# Shaping a minibinder for pseudaminic acid cytidylyltransferase

A lone histidine sits at one edge of this site on pseudaminic acid cytidylyltransferase from Gammaproteobacteria, near a helix that mixes leucines with charged and polar side chains.

The target sequence: MNIAIIPARGGSKRIPGKNIKSFCGKPMLAYSIESALASGVIDEVVVSTDDEAIARVAREYGAQVPFMRPVELADDHTGTSPVVRHAIATLIERGWELDHCACIYATAPLLSASLIAEAYGLLEAASMQAPKRDYVFTAARYSFPIQRAILQTASGGVEPFDSVGITKRSQDLPPAYHDAGQLYWGHHTTWLDSRRHIFGAHSKMLVLPDHLVQDIDTPQDWVRAELLYKLLQQEAAG

The starting minibinder, 67 residues long: ESLAEILEEMIDLMREYDRDSNGGVDVDEYVDAMRDAASSGTRDSVHNIIKYFYYFFQFSYYFRRRR

Computed backbone of the complex, before any changes:
């Protein structure tokens, strides 16, 4: 079966309780659960949490919480891959027969069911055409060429990030991308192999429009994301 | 909530942000572009509204107090 794994820790410090805070009338986490279930390519949604209130909301919206996240994986410094790997290993130990696993962040209200399915299709196509792709993940393009970036020195002066890139026209430089922090698809065996990296040579990007990549770190970010969501729902209703 | 109501909420947020900052961009130029996009009533209309809304905040933050 294909599964989604949604890491949702209770200890967010920037927006307290943000994983279950109301976003356009539903808990933030609910959007990721519902989009995953509506994608047509995910059989079950599993939430990895250390928090019983998050677990209760997750179950209410159709996810499973078959385990609680171990305390050693619930701190501020644990990365995404160890959390996903733990979930996969635990589910296999409990007799789940896994195929592909999506990691979906709990704070991705603009991630659609169709984007989840599209990213899965890219993973399947790469597997069929060898070499096998390790991961497919969502990304956004930098609006300014990073090769022309300027660093501030410790003395308060400046230096170029790339001494060659600073001399070139922006249109003459290759595009650069960043992780959207939303969705990562891979086979369960790829996730279990800690030597395979998401940002490795055998991974592929799904490039999103910039407005679908929203970091929600402040109350203003929250309101802005809600308005974008409402507007996108108006388009879908037509 | 209608498209027109959502658009007005978006514009209100933009004007609030502009009043709370020293302003590095012309908020009215972005508002006019968004209203023009809404009037066309096409799928590109929603995309363009979103684009101008997103870039207003990005440029207001980035270019704030550059001059």
């Amino acid at each position: 079966m294909n599964i989604a794994i949604i890491p949702a820790r209770g200890g967010s410090k920037r927006i307290p309780g943000k994983n279950i805070k109301s976003f356009c009338g539903k808990p933030m986490l609910a959007y990721s659960i519902e989009s995953a279930l509506a994608s047509g390519v995910i059989d079950e949604v599993v939430v990895s949490t250390d928090d019983e209130a998050i677990a209760r909301v997750a179950r209410e919206y159709g996810a499973q919480v078959p385990f609680m996240r171990p305390v050693e994986l619930a701190d501020d410094h644990t990365g995404t891959s160890p959390v996903v790997r733990h979930a996969i290993a635990t589910l296999i130990e409990r007799g789940w027969e896994l195929d592909h696993c999506a990691c979906i962040y709990a704070t991705a209200p603009l991630l659609s069911a169709s984007l989840i399915a599209e990213a899965y299709g890219l993973l399947e196509a790469a597997s069929m055409q060898a070499p096998k792709r390790d991961y497919v993940f969502t990304a956004a393009r930098y609006s300014f060429p990073i090769q022309r970036a300027i660093l501030q020195t410790a003395s308060g002066g400046v230096e170029p990030f790339d001494s060659v890139g600073i001399t070139k026209r922006s249109q003459d430089l290759p595009p650069a991308y960043h992780d959207a922090g939303q969705l990562y698809w891979g086979h369960h065996t790829t996730w279990l192999d800690s030597r395979r990296h998401i940002f490795g040579a055998h991974s592929k990007m799904l490039v999103l429009p910039d407005h679908l990549v929203q970091d929600i770190d402040t109350p203003q970010d929250w309101v802005r994301a809600e308005l974008l969501y409402k507007l996108l729902q108006q388009e879908a209703a037509g | 909530e209608s498209l027109a109501e959502i658009l007005e909420e978006m514009i209100d947020l933009m004007r609030e942000y502009d009043r709370d900052s020293n302003g590095g961009v012309d908020v009215d130029e972005y508002v006019d572009a968004m209203r023009d996009a809404a009037s066309s009533g096409t799928r590109d209309s929603v995309h363009n509204i979103i684009k101008y809304f997103y870039y207003f905040f990005q440029f207001s933050y980035y270019f704030r107090r550059r001059r």

Every structure and binding outcome here is computed, not measured. Each round changes the working design, the best one so far. Residues numbered above 200 are the target's, and all others named are the binder's.

## Round 1: Y17S+R43Y

The starting binder has no reliable placement on the target. What happens when Tyr17 in helix 1 becomes serine and Arg43 in a loop becomes tyrosine?

Computed binding stays about level, and the changes are dropped. The placement remains too uncertain to interpret.

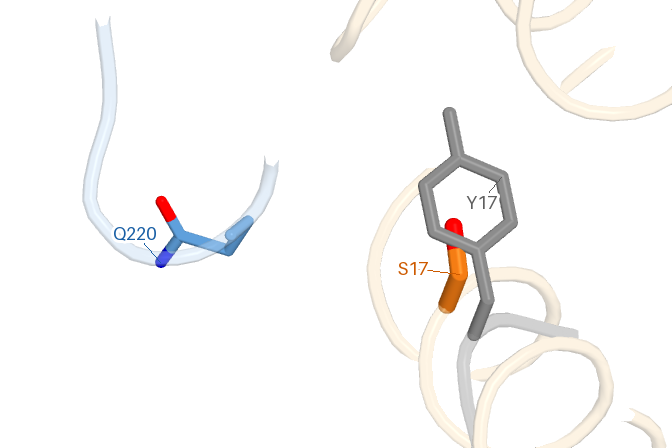
Y17S near target Gln220, with the old side chain gray, the new one orange and target residues blue. Dashes in these pictures mark polar contacts in a single prediction; the description keeps to bonds found in a majority of the models.

## Round 2: R43I+I50F

What if Arg43 becomes isoleucine and Ile50 in helix 3 becomes phenylalanine, neither having established contacts?

This variant is predicted to bind more weakly and is set aside. There are no dependable contacts to explain why.

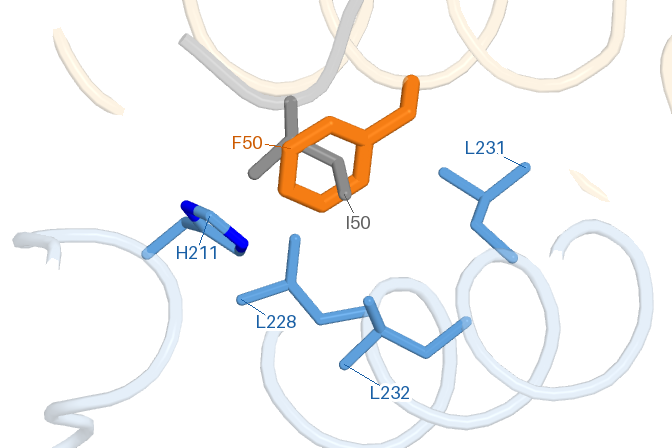
I50F with target His211, Leu228, Leu231 and Leu232.

## Round 3: E9Q+Q58K

Glu9 in helix 1 and Gln58 in helix 3 also lack known partners. How does the binder fare with glutamine and lysine in their places?

Computed binding goes up, and this becomes the working design. The binder now has a definite placement, with Gln9 against Leu227 and Lys58 forming a salt bridge to Asp210. That charge pair may help set the orientation, though neither change is tested alone.

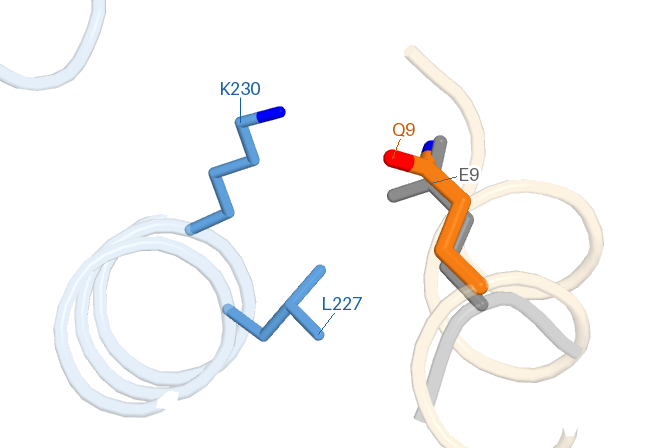
E9Q with target Leu227 and Lys230.

## Round 4: Q9E+Y54N

Gln9 rests on Leu227, and Tyr54 on Asp210 and His211. What follows from restoring Glu9 and shrinking Tyr54 to asparagine?

Predicted binding hardly moves, so the working design stands. Glu9 keeps Leu227 and pairs with Lys230, and Ile6 reaches Leu231. However, Asn54 only grazes the target, Glu1 stops packing against Lys230, and Lys58 loses its salt bridge. Gains and losses may cancel.

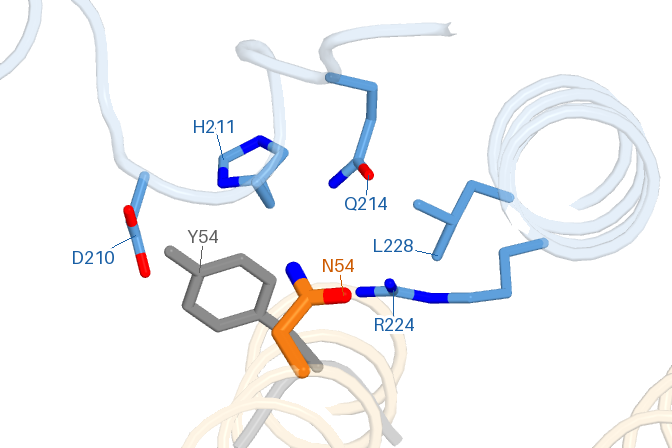
Y54N with target Asp210, His211, Gln214, Arg224 and Leu228.

## Round 5: Q9F+M10R

Gln9 and Met10 share Leu227, and Met10 also meets Leu231. What do phenylalanine at 9 and arginine at 10 do?

Computed binding drops steeply, and the pair is discarded. No reliable placement remains. A bulky ring may crowd the interface, or a charge may be costly beside the leucines.

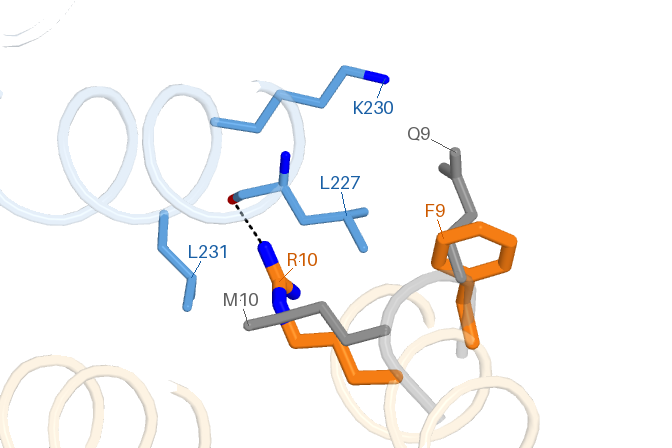
Q9F+M10R with target Leu227, Lys230 and Leu231.

## Round 6: Q9Y+M10L

How do tyrosine at 9 and leucine at 10 compare with the same leucine-facing Gln9 and Met10?

The variant is predicted to bind much more weakly, loses its placement and is dropped. No charge is added this time, so suspicion falls on the ring at 9 common to both rounds, without proving it responsible.

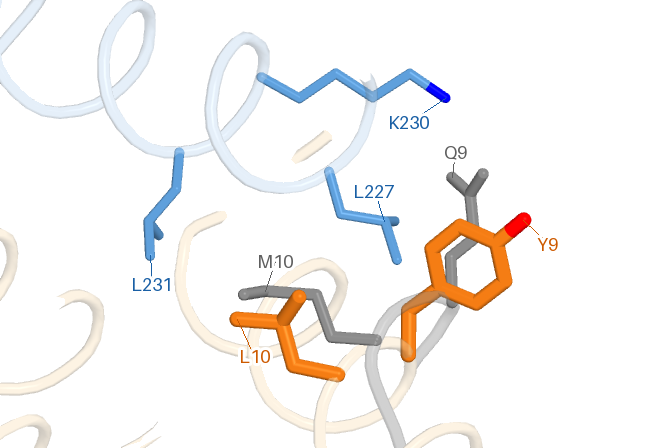
Q9Y+M10L with target Leu227, Lys230 and Leu231.

## Round 7: L3E+I6H+F57L

Leu3 brushes Leu231 and Gln234, Ile6 lies against Lys230 and Gln234, and Phe57 leans on Arg224. What comes of making them glutamate, histidine and leucine?

Computed binding goes far down, and nothing is kept. The model can no longer place the binder with confidence. Polar groups at 3 and 6 may spoil a greasy face of helix 1, but the three effects cannot be separated.

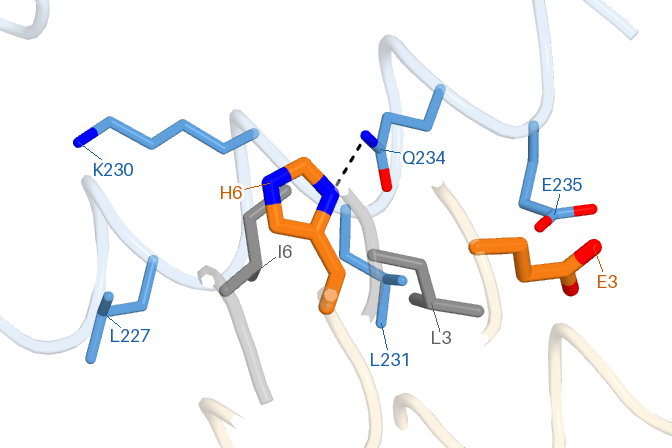
L3E+I6H with target Leu227, Lys230, Leu231, Gln234 and Glu235.

## Round 8: L13N+F57W+K58Y

Leu13 nestles among Val223, Arg224 and Leu227, Phe57 meets Arg224, and Lys58 pairs with Asp210. What if they become asparagine, tryptophan and tyrosine?

The prediction is weaker binding, so the working design stays. The placement again turns uncertain. Removing either a hydrophobic contact or a charge pair could account for this, as could the larger ring.

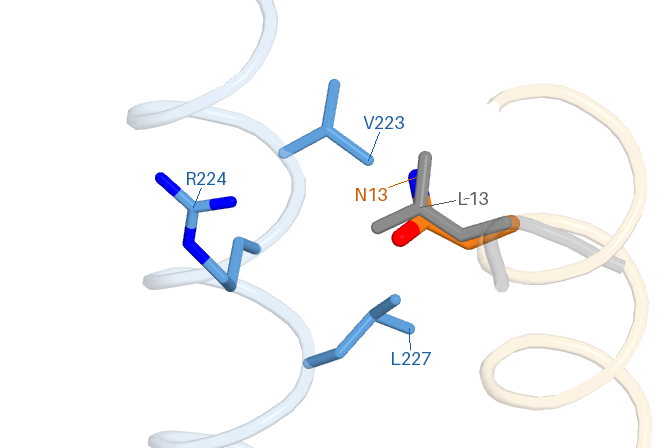
L13N with target Val223, Arg224 and Leu227.

## Round 9: L3F+L13F+Y61D

Leu3 scarcely reaches Leu231 and Gln234, Leu13 contacts Val223, Arg224 and Leu227, and Tyr61 has no steady partner. What happens with phenylalanine for both leucines and aspartate at 61?

The binder is predicted to bind more tightly, and all three changes carry forward. Phe3 settles onto Leu231 and Gln234, Phe13 adds Gln220, and Asp61 just brushes Arg224. Ile6 gains Leu231, while Gln9 trades Leu227 for a hydrogen bond to Lys230. The rings plausibly cover surface that the leucines leave open.

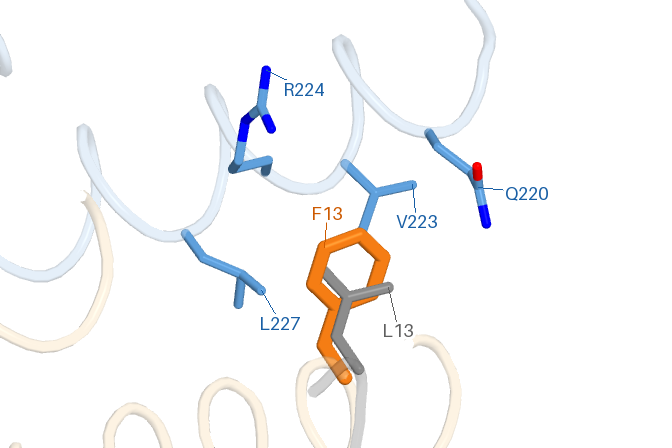
L13F with target Gln220, Val223, Arg224 and Leu227.

## Round 10: V46I+Y54N

Val46 in helix 3 touches Leu231 and Glu235, while Tyr54 covers Asp210 and His211. Where does pairing Ile46 with Asn54 lead?

Computed binding rises, giving a new working design. Ile46 adds Gln234 and His47 meets His211, although Asn54 makes only faint contacts and Phe53 leaves Leu227. Isoleucine's extra carbon may improve the fit, but Y54N could contribute too.

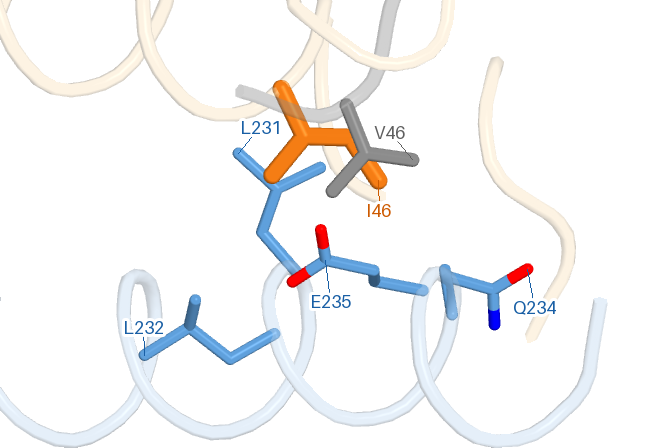
V46I with target Leu231, Leu232, Gln234 and Glu235.

## Round 11: E1L+I49Y+I50M

Glu1, at the binder's tip, pairs with Lys230 and makes a backbone hydrogen bond to Gln234. Ile49 touches Leu231, and Ile50 sits among His211, Leu228, Leu231 and Leu232. How do leucine, tyrosine and methionine fare in their places?

Predicted binding is far weaker, and the changes are rejected. No dependable placement survives. The leucine patch may prefer compact, branched partners, and losing Glu1's charge may add to the cost.

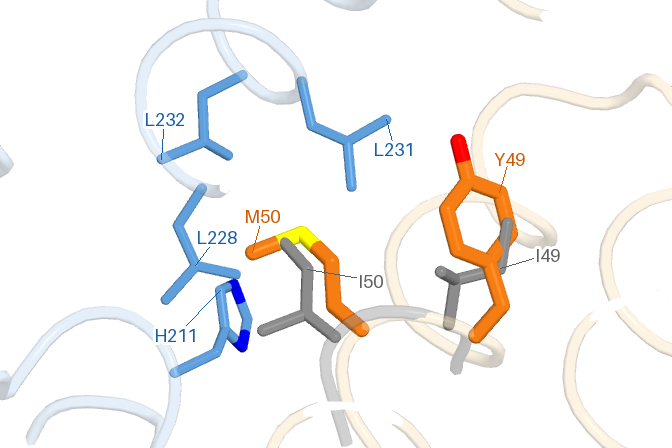
I49Y+I50M with target His211, Leu228, Leu231 and Leu232.

## Round 12: F13L+I46V

Phe13 spans Gln220, Val223, Arg224 and Leu227, and Ile46 spans Leu231, Gln234 and Glu235. What if they return to leucine and valine?

Computed binding goes down, so the larger residues stay. Leu13 misses Gln220, Val46 misses Gln234, and Gln9 shifts from Lys230 back to Leu227. Extra reach appears to matter at one or both positions.

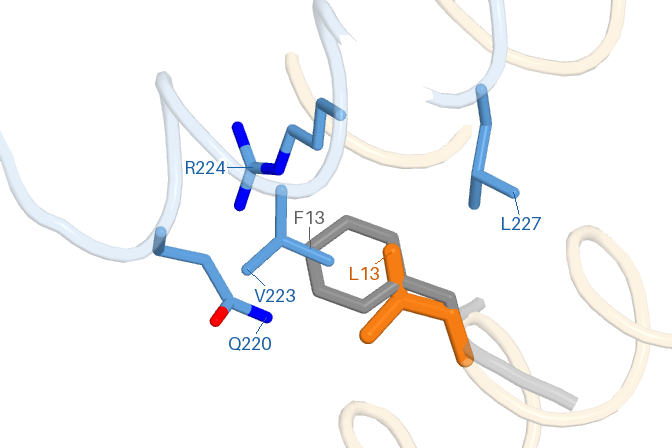
F13L with target Gln220, Val223, Arg224 and Leu227.

## Round 13: F3L+Y17N+H47N

Phe3 lies on Leu231 and Gln234, Tyr17 on Gln220, and His47 on His211 while hydrogen bonding to Glu235. What is the effect of leucine at 3 and asparagine at the other two?

This version is predicted to bind more weakly and is left behind. Asn17 keeps Gln220 and adds a hydrogen bond to it, but Leu3 and Asn47 only skim the target. The new bond probably cannot repay the lost contacts.

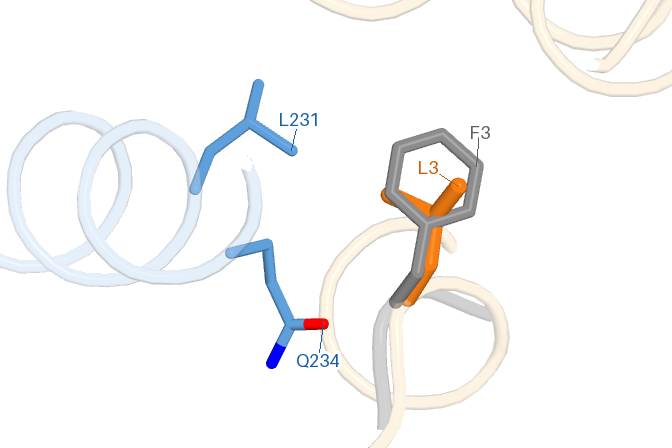
F3L with target Leu231 and Gln234.

## Round 14: M10A+H47R+K51L

Met10 contacts Leu227 and Leu231, His47 contacts His211 and Glu235, and Lys51 has no lasting partner. What do alanine, arginine and leucine bring?

Computed binding goes up, and the working design takes all three. Arg47 forms a salt bridge with Glu235, and Leu51 and Asn54 pack against His211. Ile50 gains Glu235 and Phe53 regains Leu227, which Ala10 merely grazes. These gains seem to outweigh Phe3 and Ile46 slipping off Leu231 and Glu1 losing its bond to Gln234.

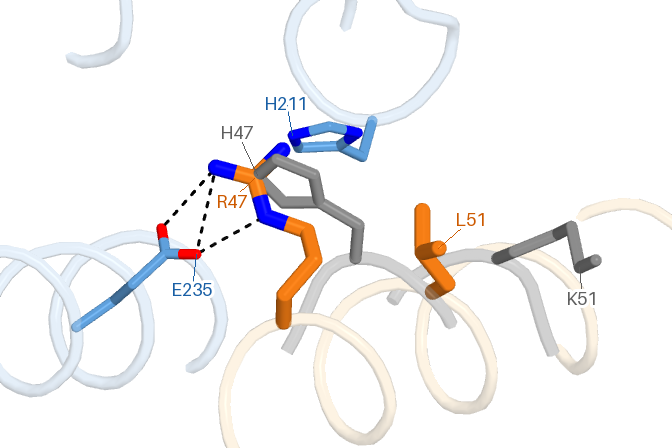
H47R+K51L with target His211 and Glu235.

## Round 15: D18Q+T42S+S45A+F57L

Asp18 in helix 1, Thr42 in a loop and Ser45 in helix 3 make no steady target contact, while Phe57 rests on Arg224. What if they become glutamine, serine, alanine and leucine?

The result is predicted to bind more tightly and is adopted. Leu57 keeps Arg224, and the other three still lack partners. Hydrogen bonds appear from Tyr17 to Arg224, Asn54 to Asp210, and Lys58 to the Asp210 backbone. The helices may seat better, but the contacts do not reveal which change is responsible.

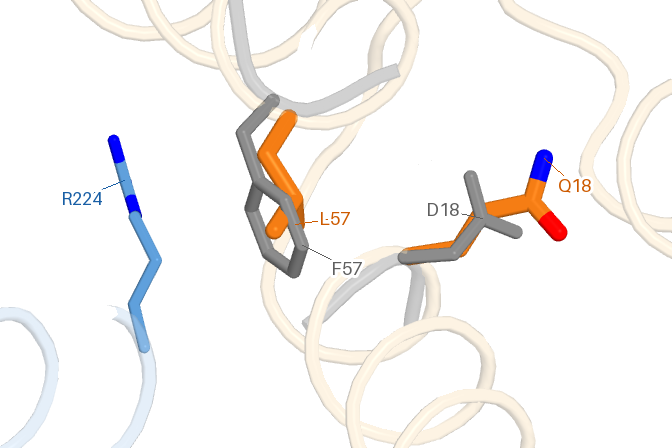
D18Q+F57L with target Arg224.

## Round 16: D20Q+R47T+L51Q+N54R

Asp20 hydrogen bonds to Gln220, Arg47 pairs with Glu235, and Leu51 touches His211, as does Asn54, which also bonds to Asp210 and Gln214. How does the binder respond to glutamine at 20 and 51, threonine at 47 and arginine at 54?

Computed binding falls sharply, and the set is discarded. Gln20 barely reaches Gln220, Thr47 offers Glu235 only a hydrogen bond, and Gln51 loses contact. Tyr17 leaves Gln220 and Arg224, and Ile49 leaves Leu231, which Phe53 picks up. Arg54 pairs with Asp210 and Arg64 with Asp221, but Arg64 also nears the like-charged Arg224. New salt bridges apparently cannot replace the disrupted network.

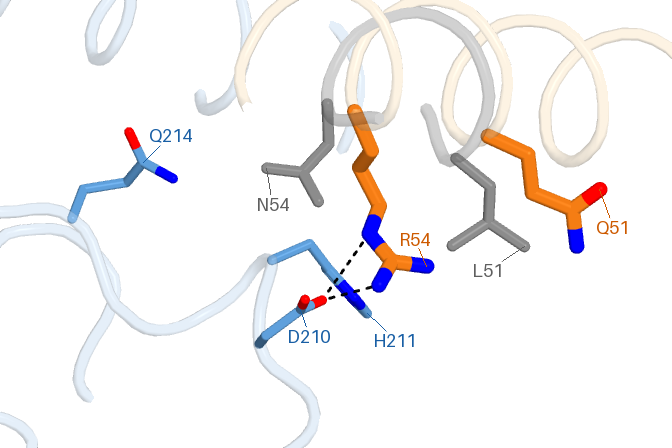
L51Q+N54R with target Asp210, His211 and Gln214.

## Round 17: S21Y+F59L

Neither Ser21 in a loop nor Phe59 in helix 3 steadily touches the target. What happens when they become tyrosine and leucine?

Predicted binding is essentially unchanged, and the working design stays. Neither new side chain finds a partner, which probably explains the result.

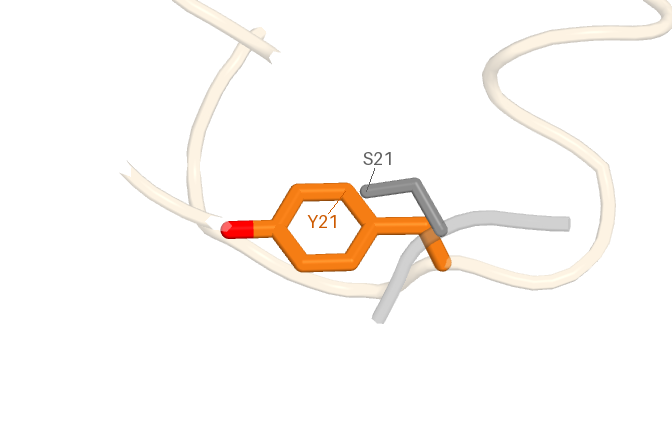
S21Y, with no target residue close enough to draw.

## The resulting design

The best design overall comes from round 15 and is predicted to bind far more tightly than the start. It carries L3F+E9Q+M10A+L13F+D18Q+T42S+S45A+V46I+H47R+K51L+Y54N+F57L+Q58K+Y61D.

Its sequence: ESFAEILEQAIDFMREYQRDSNGGVDVDEYVDAMRDAASSGSRDAIRNIILYFNYFLKFSDYFRRRR

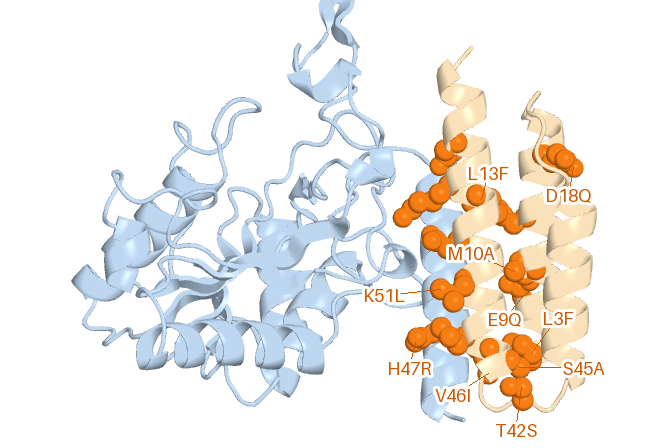
The whole final complex, with the target pale blue, the binder pale orange and side chains that differ from the start as orange spheres.

## What this target wants from a binder

The predictions favor hydrophobic side chains from helices 1 and 3 covering the target's Leu227, Leu228, Leu231 and Leu232. Phenylalanines at 3, 13 and 53 supply breadth, and isoleucines at 6, 49 and 50 supply compact packing. Alongside them, Ile46 meets Gln234 and Glu235, Leu51 meets His211, and Leu57 meets Arg224.

Around that core, the models favor complementary charges: Glu1 for Lys230, Arg47 for Glu235, Lys58 for Asp210 and Asp61 for Arg224. Hydrogen bonds complete the rim, from Gln9 to Lys230, Tyr17 to Arg224, Asp20 and Arg64 to Gln220, and Asn54 to Asp210 and Gln214.

Because the changes come in groups, the cautions are inferences. The predictions argue against aromatic rings at 9, smaller or polar residues at 3 and 13, replacing the isoleucines at 6, 49 and 50, and short polar residues at 47. They also discourage giving up several established contacts for a new salt bridge.